The target was a zinc-finger domain-containing protein from a Betaproteobacteria bacterium.

Target sequence: MSRTPCTAPVPFAALLDYWLGDLDAAREEAIERHLFGCGECCADLERIAELAGGIRALLRRGEIAAAVTPAFVEALRDSGLRLREYGVPCNGSVHCTVAPDDDLLVARLQAPLAGVERLDLVTFEPGEEAPQRLTDIPFSAATGEVVLVPRVDRIRALGESTATMRLVAVEGGGERVLGEYRFLHTP

Starting minibinder sequence: MSRVLRIMKKKLSEEQFEVFEELVEEFLERKGISNPTDEETDETADEVIAYGLGHPGLYIQID

Folding the sequences together gives this model.
């Protein structure tokens, strides 16, 4: 064959680990050396990156709700998005709205997070009979903060309403409510 | 097809959705799940979305 086919392709699982940054330095370097000389494995990596770009575009359009980190919010701001931010004290409330020129909303929930192993978020949306539960969300114990990006497309469709969020610490012996947060929405 | 997969099929390009499905299957395999329920598939799909946003452990809600 006049072509140089890949005789030992990087397995898809290993390319995924590489893309995520989940490899030790030796494994990362070995994969990088392979990628430098292999167009087929580079194309596979590009497929993963293209998916990530598609998912990030959904977030930028407000079509995904996510619990995120402060660093992630700064990256969104650095990309030029107009963020409307609300800080809510533990067991507090905030009046909120979405202006026509807001791109995304960011909610920062304050809570006593020291020593928490697993944190869940329970949301009570206007007009929904059952609450929704997001399990094992990221949080900052050091700052006592949970950072959320809600579905702005849904919020734009809401009339005057109240949404409630509840942070729940999950421990070996059960659950403990850390705080409740009310968003008093005006269209 | 499970709820999250149906939603993502509508929101992603055909090529992107193919990769999304491949990742969901890879994550299920890593969990040791060979015959997932719809709930297990959707939980795993949410994990793939979180990784696409660049943060393992980031939790996702979509519909």
């Amino acid at each position: 064959m006049s072509r140089t086919p890949c005789t030992a392709p990087v397995p898809f699982a290993a390319l995924l680990d590489y893309w995520l940054g989940d490899l030790d330095a030796a494994r990362e370097e070995a994969i990088e050396r392979h990628l430098f000389g292999c167009g087929e494995c580079c194309a596979d990596l590009e497929r993963i990156a293209e998916l990530a770009g598609g998912i990030r575009a959904l977030l930028r359009r407000g079509e995904i709700a996510a619990a995120v980190t402060p660093a992630f919010v700064e990256a969104l701001r650095d990309s030029g998005l107009r963020l409307r931010e609300y800080g809510v004290p533990c067991n507090g409330s905030v009046h909120c709205t979405v202006a026509p020129d807001d791109d995304l909303l960011v909610a920062r929930l304050q809570a006593p997070l020291a020593g928490v192993e697993r944190l869940d978020l329970v949301t009570f949306e206007p007009g929904e009979e059952a609450p929704q539960r997001l399990t094992d969300i990221p949080f900052s114990a050091a700052t006592g903060e949970v950072v959320l990006v809600p579905r702005v497309d849904r919020i734009r469709a809401l009339g005057e309403s109240t949404a409630t969020m509840r942070l729940v610490a999950v421990e070996g012996g059960g659950e403990r409510v850390l705080g409740e947060y009310r968003f008093l929405h005006t269209p | 097809m499970s709820r999250v997969l149906r939603i993502m099929k509508k929101k992603l390009s055909e090529e992107q959705f193919e990769v999304f499905e491949e990742l969901v299957e890879e994550f299920l395999e890593r969990k040791g799940i060979s015959n997932p329920t719809d709930e297990e598939t959707d939980e795993t799909a949410d994990e793939v979305i979180a990784y696409g946003l660049g943060h393992p452990g980031l939790y996702i809600q979509i519909d």

All structures and binding effects described here were computed rather than measured, and they may be mistaken.

The first step introduced p.Arg30Lys into the binder, and the model suggested that affinity stayed about where it was. Arg30, in the second helix, had formed a salt bridge with target Asp17 and a hydrogen bond to the backbone of target Ala13. Lysine only grazed Ala13, but binder Glu26 gained a hydrogen bond to that backbone, perhaps compensating. The parent sequence was retained.

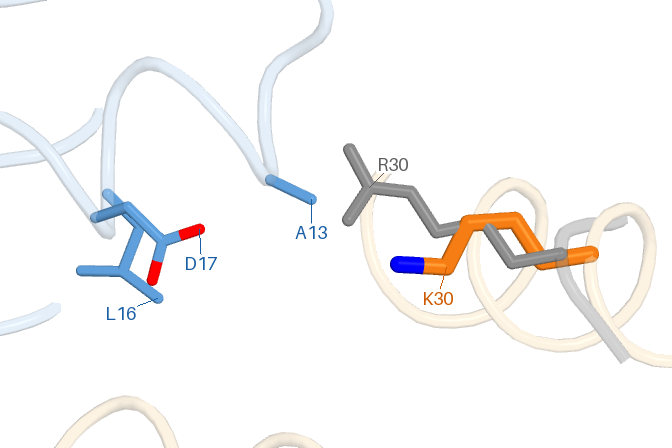
The p.Arg30Lys site beside target Ala13, Leu16 and Asp17, with the old side chain gray, the new one orange and target residues blue. Only one of the repeated predictions is pictured each time, with dashes for its possible hydrogen bonds; the discussion ignores those that don't recur across predictions.

The p.Gly52Leu variant was predicted to be a stronger binder than the parent sequence. Glycine, in the third helix, had offered only a backbone hydrogen bond to target Arg56. Leucine packed against target Leu16, Leu51, Ala52 and Ile55. Covering this nonpolar patch probably outweighed losses elsewhere, including the contact between binder Met8 and target Leu58. This variant became the parent sequence.

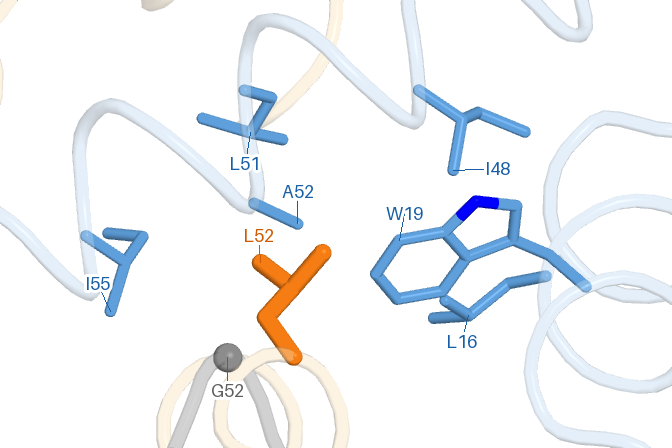
The p.Gly52Leu site with target Leu16, Trp19, Ile48, Leu51, Ala52 and Ile55.

Taken alone, p.His55Phe was expected to make binding much weaker. In the loop after the binder's third helix, histidine and phenylalanine both rested on target Phe72. The contacts did not explain so large a decline, and the mutation was set aside.

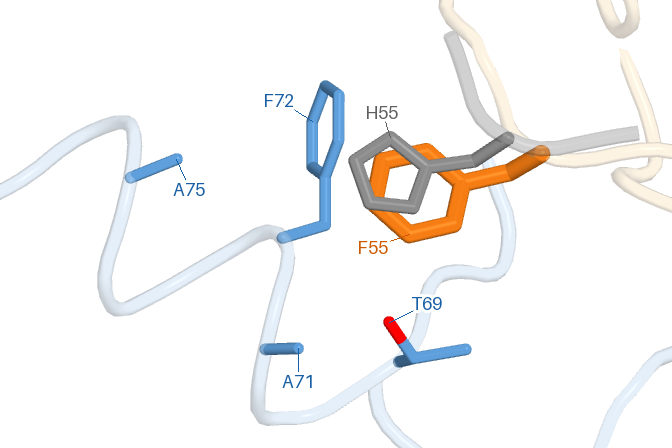
The p.His55Phe site with target Thr69, Ala71, Phe72 and Ala75.

For p.Leu58Tyr, the computed call was weaker binding. Leu58, in the same binder loop, had packed against target Val68 and Phe72. Tyrosine merely brushed target Thr69, and binder His55 also lost its hold on Phe72. The larger, more polar side chain apparently fitted this surface poorly, so leucine stayed.

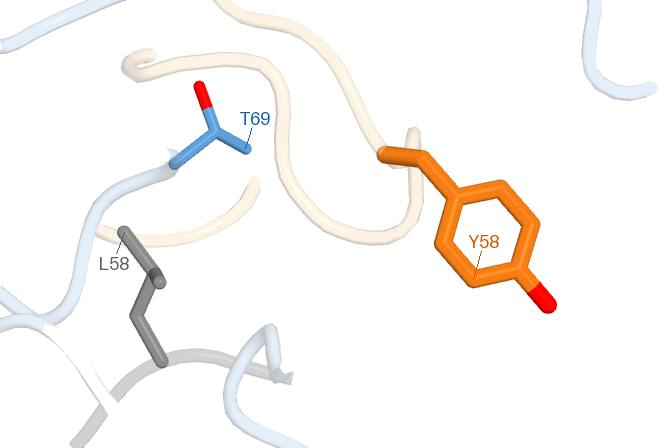
The p.Leu58Tyr site near target Thr69, with the old binder superimposed on the new pose.

With p.Lys11Asp and p.Leu52Glu together, the predicted verdict was much weaker binding. In the binder's first helix, Asp11 kept lysine's contact with target Leu58 and no longer set a positive charge near target Arg151, but it lost the salt bridge to target Glu63. Glu52 added a hydrogen bond to the backbone of target Ala52 while placing a carboxylate in the nonpolar patch, where shedding water would be costly. Either mutation could have been responsible, and neither was kept.

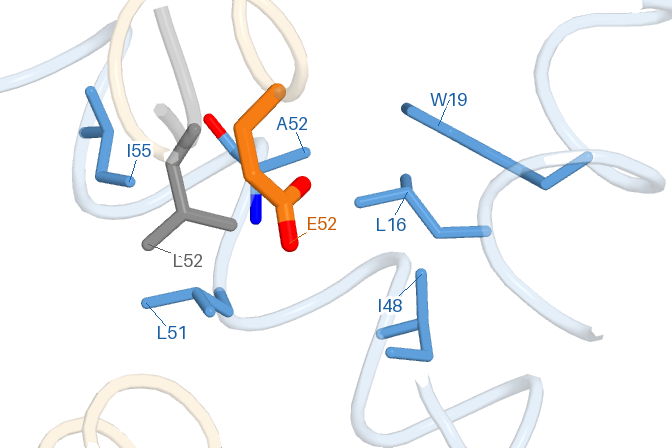
The p.Leu52Glu site with target Leu16, Trp19, Ile48, Leu51, Ala52 and Ile55.

The next step combined p.Leu23Tyr and p.Leu52Arg, which the model suggested left affinity far lower. Leu23, in the binder's second helix, had touched target Phe12, Ala13 and Leu16; tyrosine retained only Leu16. Arg52 left the nonpolar patch and barely reached target Leu20. The pose shifted, and binder Glu26 lost its hydrogen bonds to the target backbone. Both larger side chains may have been hard to accommodate, although their effects could not be separated. The pair was discarded.

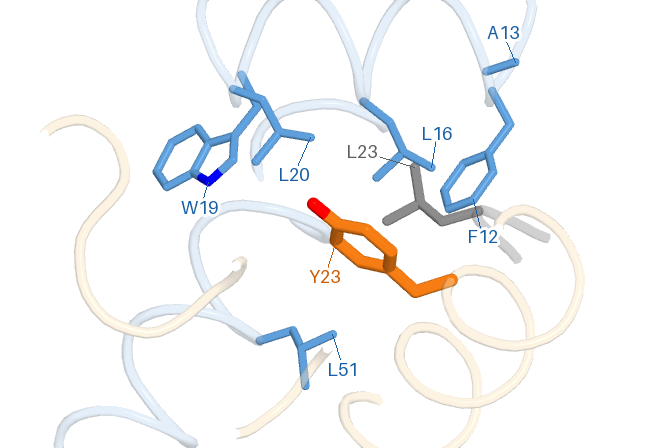
The p.Leu23Tyr site with target Phe12, Ala13, Leu16, Trp19, Leu20 and Leu51.

The p.Val19Ala variant was predicted to be a weaker binder than the parent sequence. Valine, in the second helix, had packed against target Phe12, Arg47 and Leu51, and alanine no longer reached Arg47. Binder Glu22 gained a salt bridge to that arginine, but this apparently did not repay the lost packing. Valine was retained.

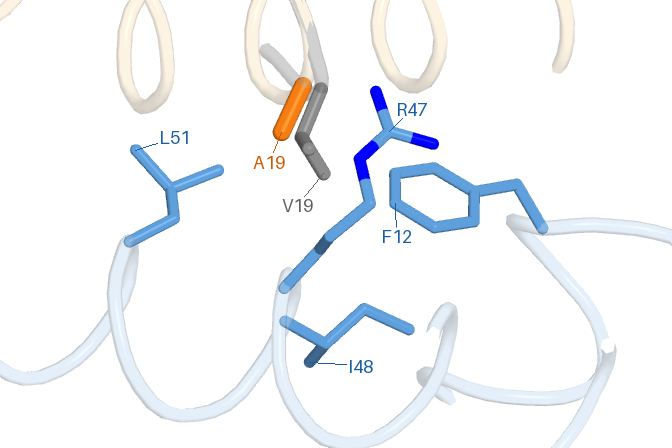
The p.Val19Ala site with target Phe12, Arg47, Ile48 and Leu51.

Taken together, p.His55Phe and p.Tyr59Asp were expected to bind the target more tightly than the parent sequence. Phe55 now reached target Ala75 and Leu76 as well as Phe72. Binder Tyr59 had packed against target Leu134 and Ile137 and shared a backbone hydrogen bond with target Ala67, whereas Asp59 rested on target Thr69. Since Phe55 had fared badly alongside Tyr59, replacing the tyrosine probably let the loop settle differently and seat the phenyl ring. Asp59 was never tested alone. Both mutations entered the parent sequence.

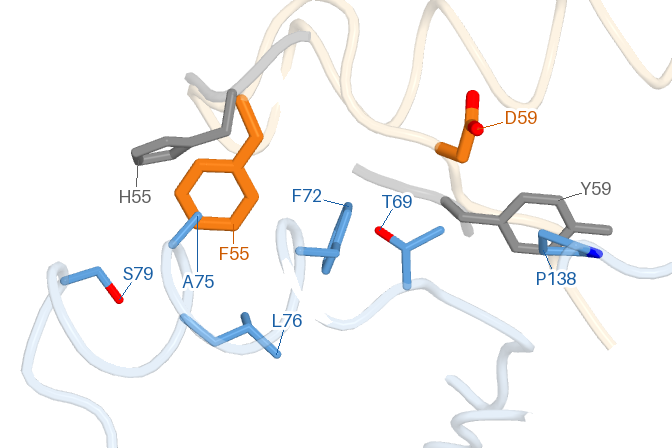
The p.Tyr59Asp and p.His55Phe sites with target Thr69, Phe72, Ala75, Leu76, Ser79 and Pro138, with the old binder superimposed on the new pose.

For p.Phe55Gln, the modelled call was a loss of affinity. Glutamine still touched target Phe72 but gave up Ala75 and Leu76, and binder Leu58 lost target Ala71. With Asp59 present, this nonpolar surface seemed to prefer an aromatic ring to a polar amide. Phe55 stayed.

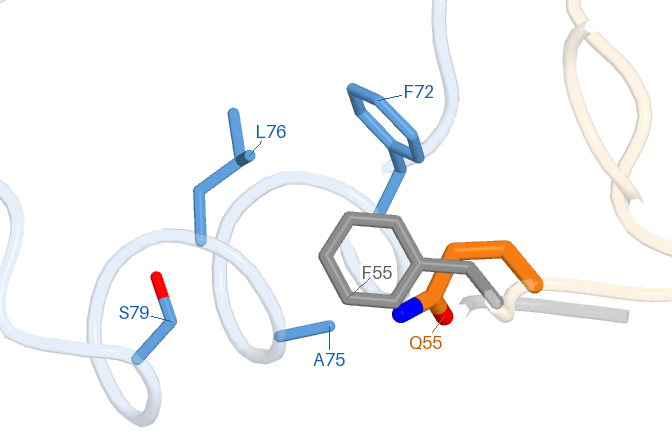
The p.Phe55Gln site with target Phe72, Ala75, Leu76 and Ser79.

The predicted binding verdict for p.Gln61Arg was essentially steady. Near the binder's C terminus, Gln61 now made the backbone hydrogen bond with target Ala67 once made by Tyr59. Arginine preserved it, along with packing on target Leu134 and Ile137 and a hydrogen bond to the backbone of target Thr135, losing only target Pro138. Either long side chain appeared to serve, and the parent sequence was unchanged.

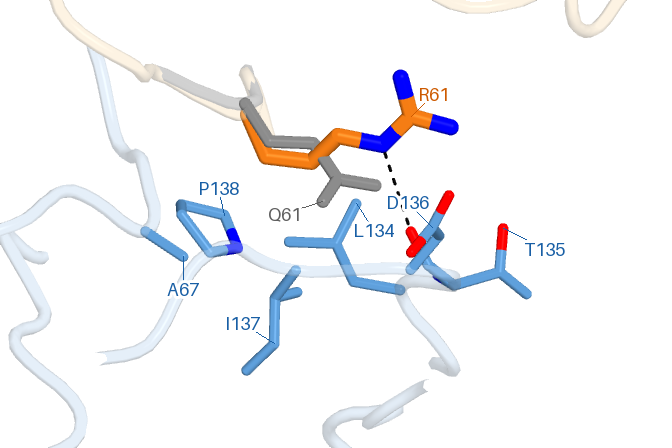
The p.Gln61Arg site with target Ala67, Leu134, Thr135, Asp136, Ile137 and Pro138.

The model suggested that p.Val19Thr left affinity roughly as before. Threonine, branched like valine and similar in size, kept target Phe12, Arg47 and Leu51 and also touched target Ile48. Read alongside the alanine result, this implied that filling the space mattered more than being strictly nonpolar. Valine remained.

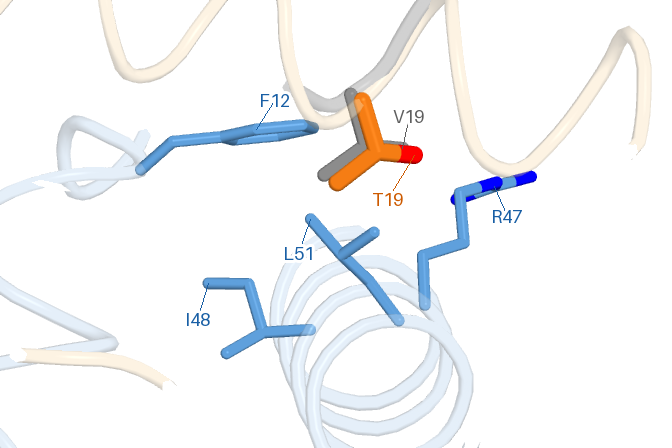
The p.Val19Thr site with target Phe12, Arg47, Ile48 and Leu51.

The p.Arg3Met variant was computed to bind much like the parent sequence. Arg3, in the binder's first helix, had scarcely touched target Leu134, and methionine made no lasting contact. The position probably lay too far toward the edge to matter, and the mutation was not adopted.

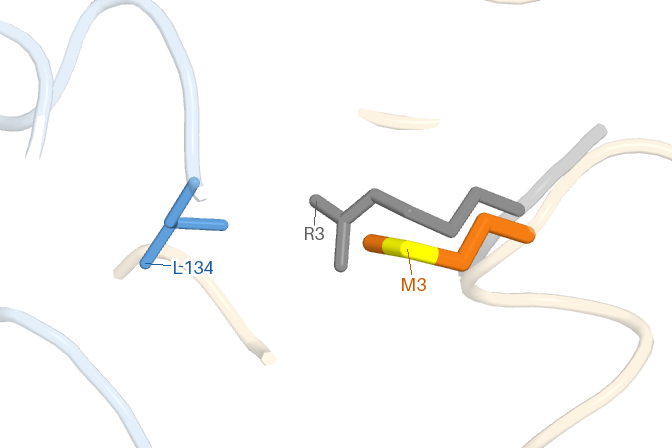
The p.Arg3Met site near target Leu134.

On its own, p.Phe55Arg was expected to make binding far weaker. Arginine formed a salt bridge with target Asp22 but abandoned target Phe72, Ala75 and Leu76, while binder Leu58 and Ile60 lost target Ala71 and Ala66, respectively. The new charge pair was apparently a poor exchange for nonpolar packing along the loop, and phenylalanine was kept.

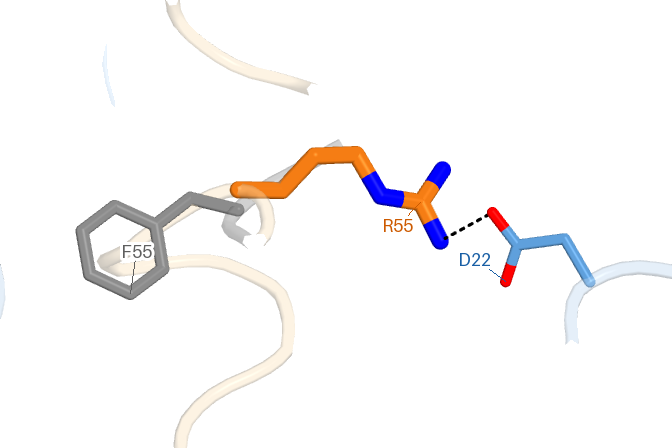
The p.Phe55Arg site near target Asp22, with the old binder superimposed on the new pose.

For p.Leu53Ala with p.Asp59Glu, the predicted call was little difference. Leu53, in the binder's third helix, had packed against target Ile55, Arg56 and Leu59; alanine offered only a backbone hydrogen bond to Arg56. The longer Glu59 kept target Thr69 and added Pro138. Both mutations may have been mild, or their effects may have cancelled. Neither was carried forward.

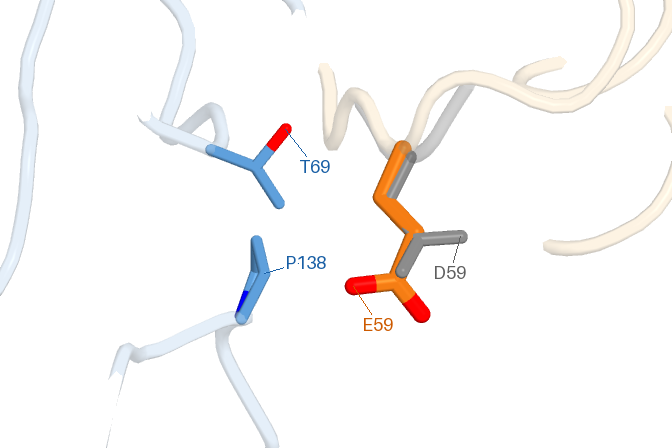
The p.Asp59Glu site with target Thr69 and Pro138.

For p.Glu26Lys with p.Leu53Pro, the computed verdict was a large loss of affinity. Binder Glu26 had packed against target Pro11, Phe12 and Ala13 and hydrogen-bonded to the backbones of Phe12 and Ala13, whereas lysine made no stable contact. Pro53 kept target Ile55 and formed a backbone hydrogen bond to target Arg56 but lost the packing on Arg56 and Leu59. Proline may also have strained the helix. The pairing left the cause unresolved, and both mutations were dropped.

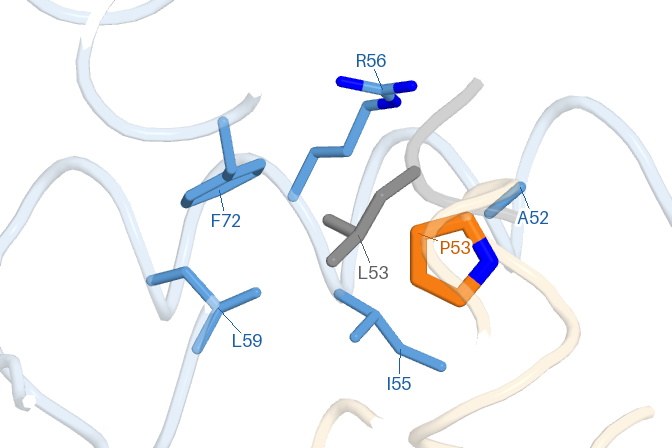
The p.Leu53Pro site with target Ala52, Ile55, Arg56, Leu59 and Phe72.

The best design therefore carried p.Gly52Leu, p.His55Phe and p.Tyr59Asp. It was predicted to bind far better than the starting design, with a confidently modelled interface.

Final sequence: MSRVLRIMKKKLSEEQFEVFEELVEEFLERKGISNPTDEETDETADEVIAYLLGFPGLDIQID

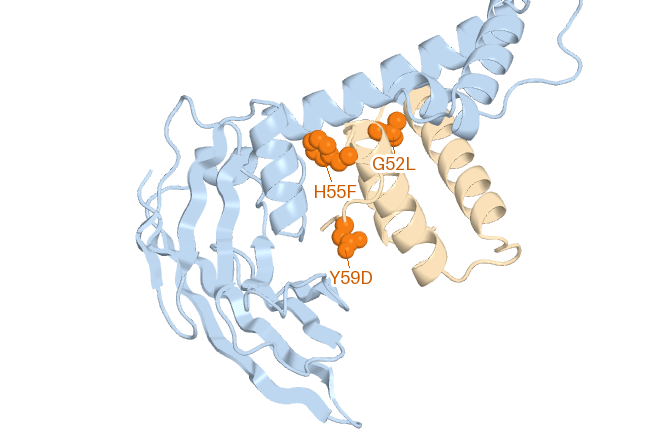
The final complex, with the target pale blue, the binder pale orange and the side chains that differ from the start shown as orange spheres.

Overall, the predictions favored well-fitted nonpolar side chains on two target surfaces. On the first, binder Leu52 covered target Leu16, Leu51, Ala52 and Ile55, with Leu23 nearby and valine or threonine preferred to alanine at binder position 19. On the second, around target Phe72, the binder did best with leucine at 58 and phenylalanine at 55, the latter only once Tyr59 had given way to a smaller, acidic residue. Binder Glu26 and Gln61 supplied hydrogen bonds to the target backbone, while positions 3, 30 and 61 tolerated the substitutions tried.

The predictions disfavored tyrosine at binder position 58 and glutamine or arginine in place of Phe55. They also argued against a charge at 52, Asp11, Tyr23, Lys26 and Pro53, though less firmly, because each was tested only as part of a pair.